The target was NAD(+) diphosphatase from Gemmatimonadota.

Target sequence: MPALSNRPRPTVGSAQEGCLVRARQTSRSVLRVPRHLRARSEAGALSPSAWTFVFAGQRLLLKSTGLAAAVPTLEQVAGLLDGLGPAARQVEGVLGTLHGRESRLYAAPDDFEAPDGFRLIGLRAAHALLTEPFFRAAGTARQMIDWIRTHRFCSRCAAPTQRSEGHRALACGACGQLHFPRLSPAVIVLIQREREALLGRSPHFTRGVYSTLAGFVEPGESLEECVHREIFEEVGVRVTNLRYFGSQPHPFPHSLMVGFIADWASGEIRLDPDEMEDARWFTPETIPELPHPMSIARALIQDFIERVGS

Starting binder sequence: MTPEELFQVNLDVLKKASETGASEDPAIYEKLYEIGEKFRSLAENGIDPEIVEAIRELIEELQ

Computed backbone of the complex, before any changes:
């Protein structure tokens, strides 16, 4: 699995490590999700000041004003939303509260073109424009839109789903089956041996970047068991002394990356060629190009370099 | 070129980087992010035409 990036920009809550999602924000600066999955505000009237996250496919609609581009308010996009088709009504809803304002999500058709004064920019590139709270909220909105779009029918009985009255979920009107927002946990691991880290290169990258090893958790596993299994399967080594490093949401489309540092215990590198093109031990001085700056993989590698490079 | 016109060029670059997947390249992403930081600093601290001109030249160099 390639390393995934969803880190907040350093400018919000400014941390020197820009590599980890930080829980520094007060309740006002962090999106507060509602208890229920709702299409409309509880008050019945839409606030003109509500933050309005509109996605066309993977692209976020931003309002350009002066030297900034930002998530628009509802009043800034009201005419545009009136023109959206049935797909927007299927996925529209309350995202939560951010900076004391209601936040809403909408989907536009995938081929939607931004009108004058607006731009459609992919979420990763939009990180250059957004503060951390808005970038994180945009990621949540994208993930919720994708989940709503892909769970229109009950997985148990195929009848249409609808928003649950009692949960943040989609419920089957026929059989009552609940469908909760999907999260796919994955471990990502920096393996250390003395002054070396084991990094691998996936055959799935168009350019050969060495990164930390990662894999999805399977039913029946703990995170720790997944670490041991994935590492042995991919590179044939055994590890010990697992330590939690941190975690990162990855809304592309719904991964939760859980980072670990582990110590090499035994074994020589033996590749599974289906999973790993190459793997090597690197010192801080020999690590080639680093992974994407926003990835937890980059954070793990930078932490290793800082701990052992002096 | 005015600061606002240069910012619109930056938005075009960001849009193109999204469409082509170039924003997934670490080096390109770092440049996009640094440019974004410069515009945020400029917007927060007011506009000096000489600073605006320097930023415009930087944006052009990074394309």

All structures and binding effects described here were predicted by computation, not measured.

## Mutant 1: Glu24Gly

The substitution Glu24Gly, in the loop between the binder's first two helices, reduced predicted binding relative to the starting design. Glu24 had rested against target Arg124 and formed a salt bridge with it, whereas glycine only grazed Arg124 and His292 of the target. Losing the charge pair probably accounted for the decline, although glycine may also have loosened the loop. The starting design remained the baseline.

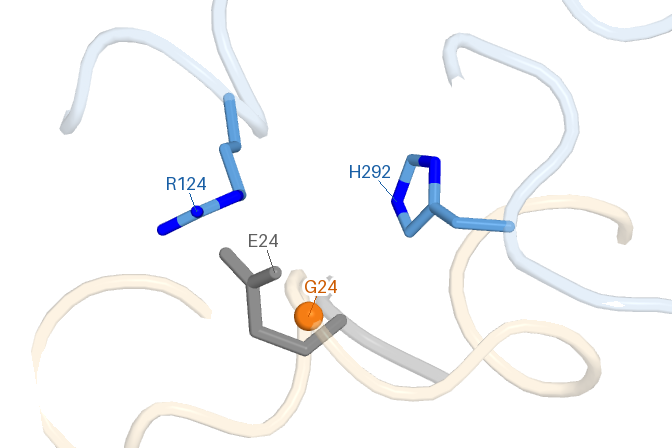
Glu24Gly is shown with target Arg124 and His292, with the old side chain in gray, the new residue in orange and the target residues in blue. Throughout, dashed lines are the polar contacts of just the one model drawn; some don't hold up in repeat predictions, and the text doesn't count them.

## Mutant 2: Glu30Asp

Glu30Asp, in helix 2, left predicted binding essentially unchanged. Aspartate is one methylene group shorter than glutamate, yet it preserved both the packing against target Pro293 and the salt bridge to target Arg298. Either acid could apparently reach these partners, and the baseline was kept.

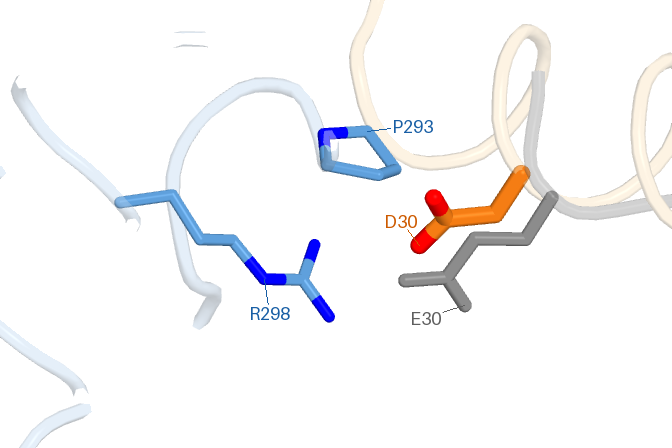
Glu30Asp is shown with target Pro293 and Arg298.

## Mutant 3: Lys15Glu

Predicted binding was stronger with Lys15Glu, a charge reversal in helix 1. The lysine had only brushed target Leu120 and Ile121, but the glutamate lay against target Arg119 and formed a salt bridge with it. The binder also shifted on the target, and its Ser23 lost a backbone hydrogen bond to target His292. Placing a negative charge instead of a positive one near the arginine seems to have outweighed that loss. This mutant became the baseline.

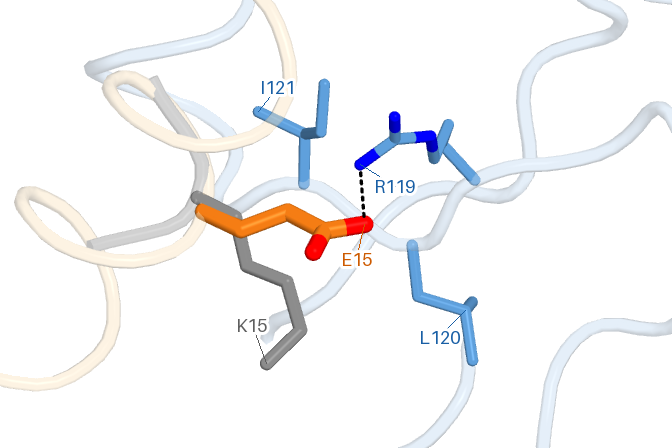
Lys15Glu is shown with target Arg119, Leu120 and Ile121.

## Mutant 4: Tyr29His

In helix 2, Tyr29His was predicted to be tolerated, with no clear gain or loss. Tyr29 had hydrogen-bonded to target His127 and packed against His127, His292, Pro293 and Met294. The smaller histidine ring kept the hydrogen bond and the contacts with both target histidines, but no longer reached Pro293 or Met294. Elsewhere, binder Glu15 gained contact with target Ile121. The result suggested that the interactions with the histidines mattered more than tyrosine's extra reach. The baseline retained Tyr29.

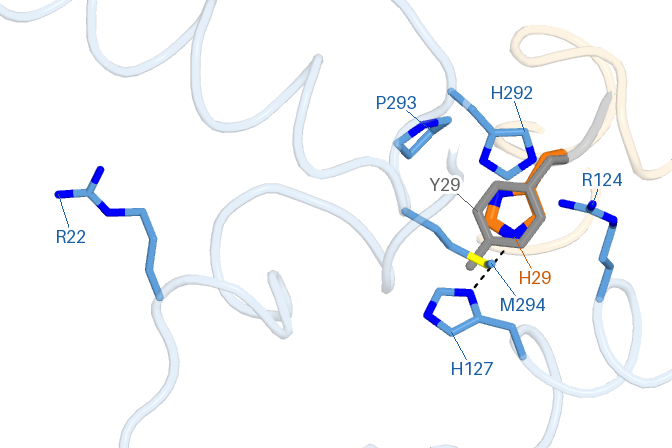
Tyr29His is shown with target residues including His127, His292, Pro293 and Met294.

## Mutant 5: Leu11Ile, Asp12Gln and Glu30Asp

Combining Leu11Ile and Asp12Gln in helix 1 with Glu30Asp in helix 2 made little difference to predicted binding. Ile11 kept leucine's contacts with target Arg119 and Leu129 but not with Ala69. Neutral Gln12 gave up the salt bridge to Arg119, and Asp30 now lay against target His292 instead of Pro293 and Arg298.

The binder shifted as well. Its Gln8 lost hydrogen bonds to target Ser64 and, through the backbone, to Arg119, while its Leu42 left target Leu67. Binder Glu15, Pro26 and Leu32 gained contacts with target Ile121, Phe205 and Ala125, respectively. These gains may have offset the losses, but the individual effects could not be separated. None of the substitutions was carried forward.

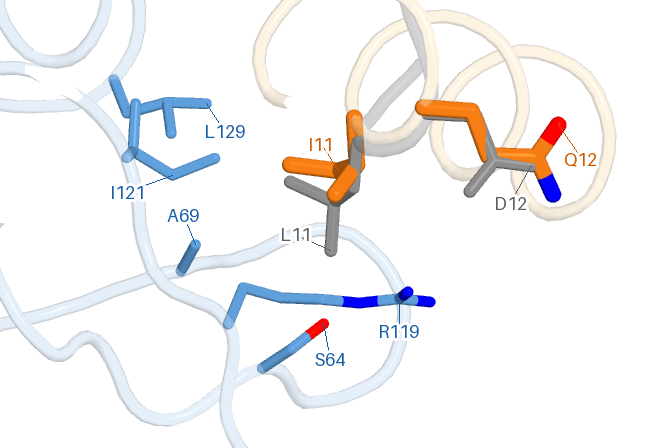
Leu11Ile and Asp12Gln are shown with target Ser64, Ala69, Arg119, Ile121 and Leu129.

## Mutant 6: Glu15Trp

Glu15Trp, in helix 1, was computed to be unfavorable. The packing and salt bridge with target Arg119 disappeared, and the large indole ring made only glancing contact with target Leu120 and Ile121, much as lysine had. Taken together, the three residues tried here suggested that the position rewarded negative charge rather than bulk. Glu15 stayed in the baseline.

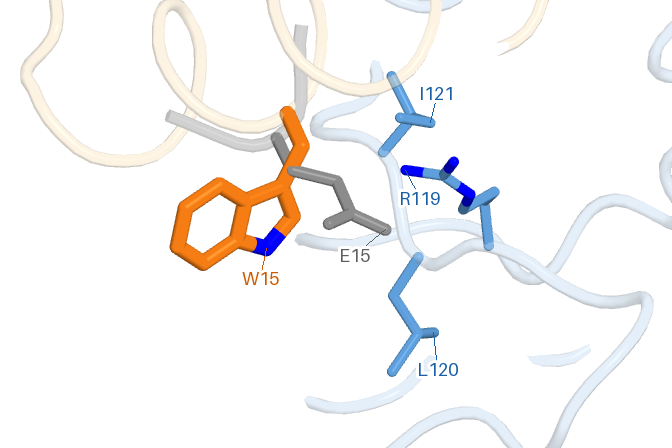
Glu15Trp is shown with target Arg119, Leu120 and Ile121.

## Mutant 7: Leu14Asp, Leu32Phe and Glu57Ser

With Leu14Asp in helix 1, Leu32Phe in helix 2 and Glu57Ser in helix 3, predicted binding was far weaker. The mutant could not be placed reliably on the target, so only the former contacts offered clues. Leu14 had occupied a nonpolar patch formed by target Ile121, Ala125 and Leu129, whereas Leu32 had scarcely reached target Ala128 and Glu57 had made no lasting contact. Burying a carboxylate among nonpolar groups is costly, which made Leu14Asp the likeliest cause, although it was not tested alone. The baseline was kept.

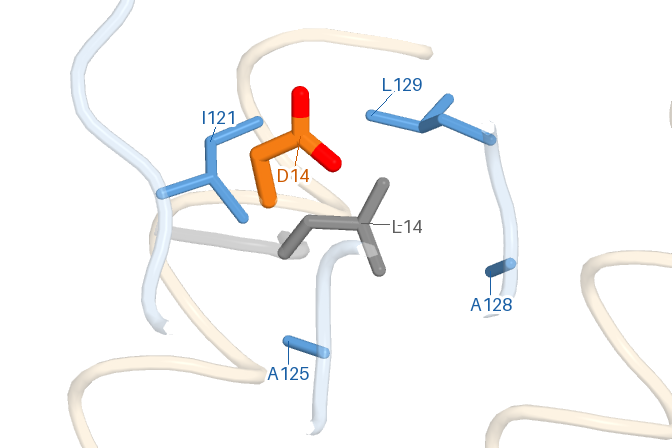
Leu14Asp is shown laid onto the baseline's pose, with target Ile121, Ala125, Ala128 and Leu129.

## Mutant 8: Phe7Arg, Leu11Tyr and Glu34Asp

The combination of Phe7Arg and Leu11Tyr in helix 1 with Glu34Asp in helix 2 was predicted to be severely damaging. Again, no dependable model of the complex emerged. In the baseline, Phe7 had covered target Leu67, Ala68, Ala69 and Leu129, and Leu11, one helical turn away, had met target Ala69, Arg119 and Leu129. Glu34 had lacked a consistent partner. A charged arginine and a bulkier, more polar tyrosine plausibly disrupted this largely hydrophobic fit, but no single substitution could be blamed. All three were set aside.

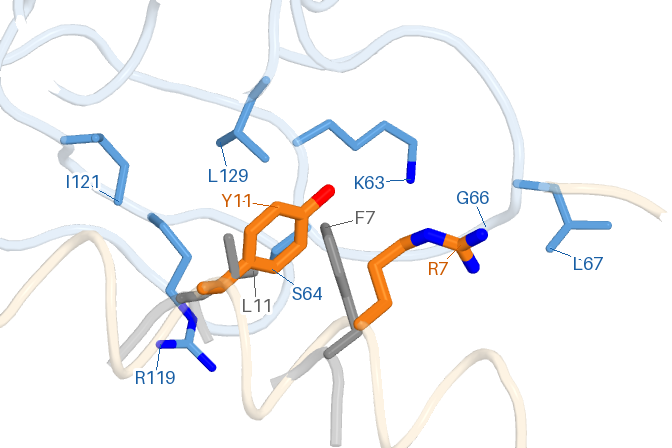
Phe7Arg and Leu11Tyr are shown with target residues including Leu67, Arg119, Ile121 and Leu129.

## Mutant 9: Ala54Leu

Ala54Leu, in helix 3, was computed to be roughly neutral. Neither alanine nor leucine made steady contact with the target, so the added nonpolar surface presumably had nothing to engage. The baseline kept Ala54.

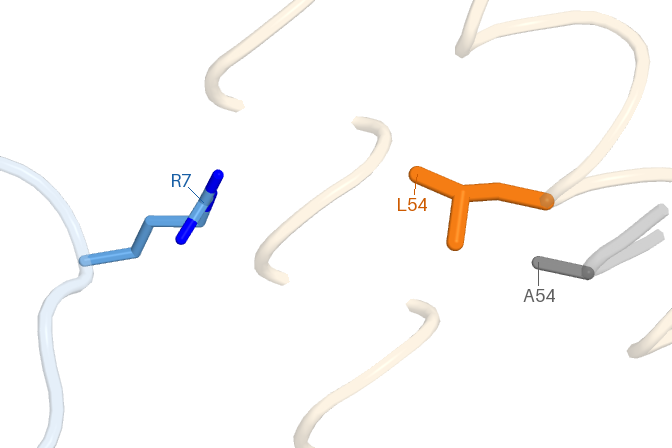
Ala54Leu is shown with target Arg7.

## Mutant 10: Gln8Glu

After the helix 1 substitution Gln8Glu, predicted binding was about the same. Gln8 had hydrogen-bonded to target Ser64 and Arg119, with a backbone hydrogen bond to the latter as well. Glutamate replaced these with a salt bridge to Arg119, and binder Leu42 lost contact with target Leu67. One set of polar interactions appeared to have been exchanged for another of similar value, and Gln8 was retained.

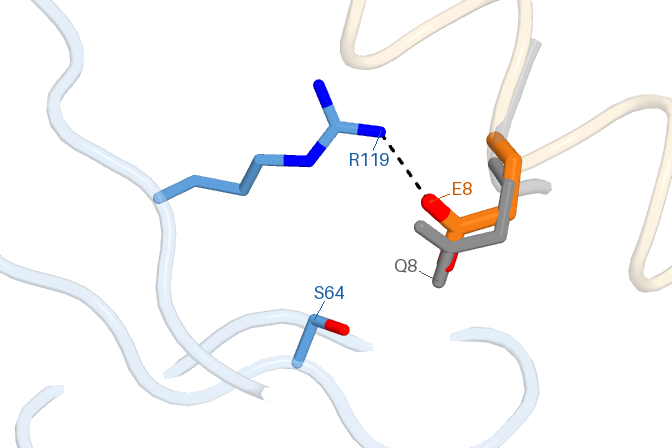
Gln8Glu is shown with target Ser64 and Arg119.

## Mutant 11: Arg40Lys

Arg40Lys, in helix 2, was predicted to be tolerated without benefit. Arginine had donated a hydrogen bond to the backbone of target Ala128, while lysine kept the positive charge but found no stable partner on the target. That bond therefore seemed to contribute little. The baseline did not change.

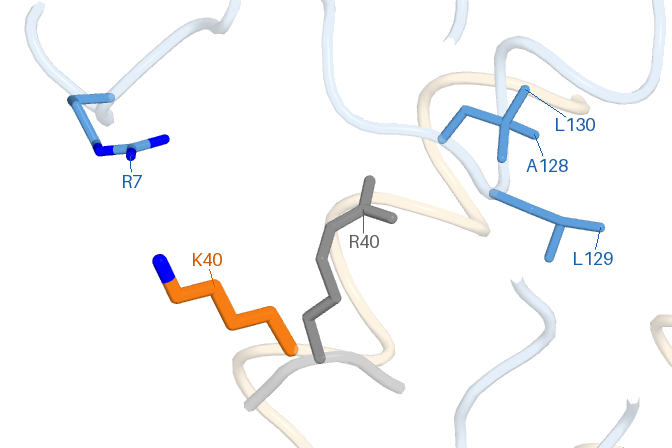
Arg40Lys is shown with target Arg7, Ala128, Leu129 and Leu130.

## Mutant 12: Tyr29Asn, Tyr33Phe and Lys38Leu

Three substitutions in helix 2, Tyr29Asn, Tyr33Phe and Lys38Leu, greatly improved predicted binding. Asn29 touched and hydrogen-bonded to target His292, but lost tyrosine's interactions with target His127, Pro293 and Met294. Phe33 lay against His127 as Tyr33 had, and position 38 had no regular target contact before or after. Binder Glu15 moved its packing from target Arg119 to Ile121, while binder Pro3 and Leu42 lost contact with target Leu67.

These contacts did not explain so large a gain. Removing the hydroxyl at position 33 or placing leucine at position 38 might have helped helix 2 settle, but this was conjecture. The triple mutant became the baseline.

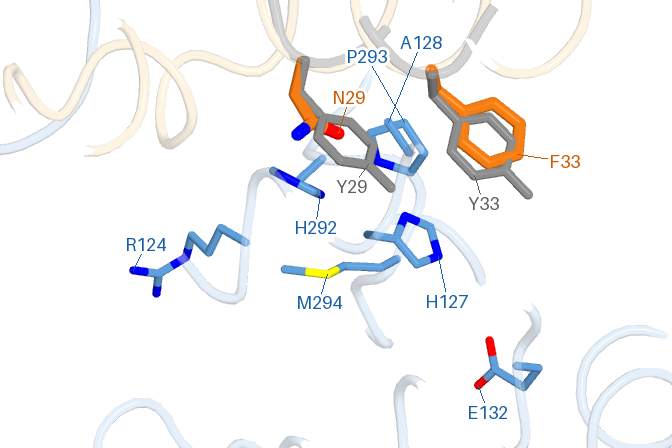
Tyr29Asn and Tyr33Phe are shown with target residues including His127, Ala128, His292, Pro293 and Met294.

## Mutant 13: Ser18Tyr

Predicted binding was weaker with Ser18Tyr in helix 1. The small serine had hydrogen-bonded to the backbone of target Gly122, whereas tyrosine lost that bond and leaned on target Arg124 and Ala125. Along the same helix, Phe7 lost contact with target Leu129, Gln8 lost its backbone hydrogen bond to target Arg119, and Leu14 parted from target Ile121. New contacts from binder Leu14 and Phe33 to target Ala128, and from binder Leu42 to target Leu67, evidently did not compensate. The large ring may have disturbed the seating of helix 1. Ser18 was kept.

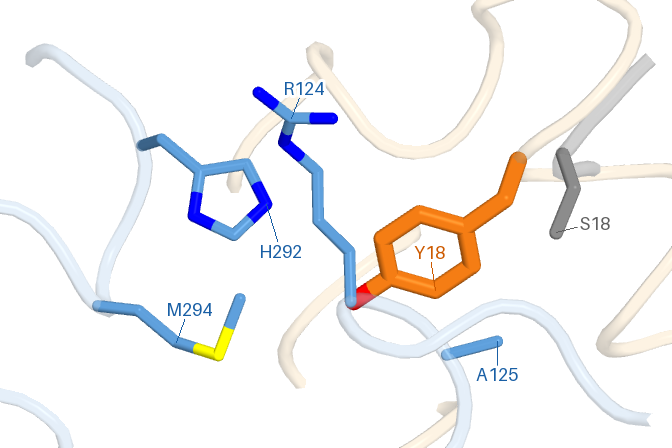
Ser18Tyr is shown with the baseline binder laid onto the new pose, beside target Arg124, Ala125, His292 and Met294.

## Mutant 14: Asn29Tyr

Asn29Tyr, which restored the original residue in helix 2, was predicted to be advantageous. Tyrosine exchanged asparagine's hydrogen bond to target His292 for one to His127, and again packed against target His127, His292, Pro293 and Met294. Binder Phe33 gained contact with target Ala128, while binder Glu15 left target Ile121.

Tyrosine and histidine both engaged His127 and asparagine did not, which may explain the preference at this position. The comparison also implied that the gain in mutant 12 had come from Tyr33Phe, Lys38Leu or both, in spite of Tyr29Asn. Tyr29 was carried forward.

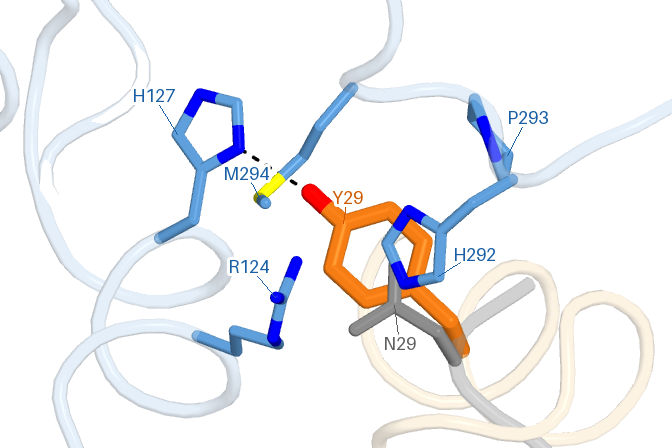
Asn29Tyr is shown with target Arg124, His127, His292, Pro293 and Met294.

## The final design and the target's preferences

Mutant 14 was the best design of the series. It differed from the start by Lys15Glu, Tyr33Phe and Lys38Leu, its predicted binding was far stronger, and its interface was modelled with confidence.

Final binder sequence: MTPEELFQVNLDVLEKASETGASEDPAIYEKLFEIGELFRSLAENGIDPEIVEAIRELIEELQ

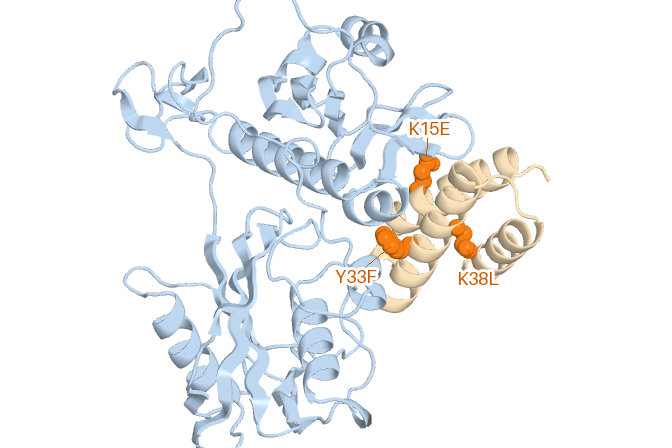
The final complex is shown with the target in pale blue, the binder in pale orange and the side chains introduced by Lys15Glu, Tyr33Phe and Lys38Leu as orange spheres.

The predictions favored a nonpolar face on binder helix 1, with Phe7, Leu11 and Leu14 covering the target surface around Leu67, Ile121, Ala125 and Leu129, although the evidence came from combined substitutions. Beside that face, they favored acids at binder positions 15 and 24 to pair with target Arg119 and Arg124, and a small hydrogen-bonding residue at position 18. On helix 2, they favored a ring at position 29 able to hydrogen-bond to target His127, together with Phe33 and Leu38, whose separate contributions remained unknown.

Conservative substitutions at binder positions 8, 30 and 40 made little predicted difference, as did leucine at position 54. The changes to avoid, on these predictions, were charged or bulky polar residues in the nonpolar face, a large ring at position 18, and loss of the acid at position 15 or 24.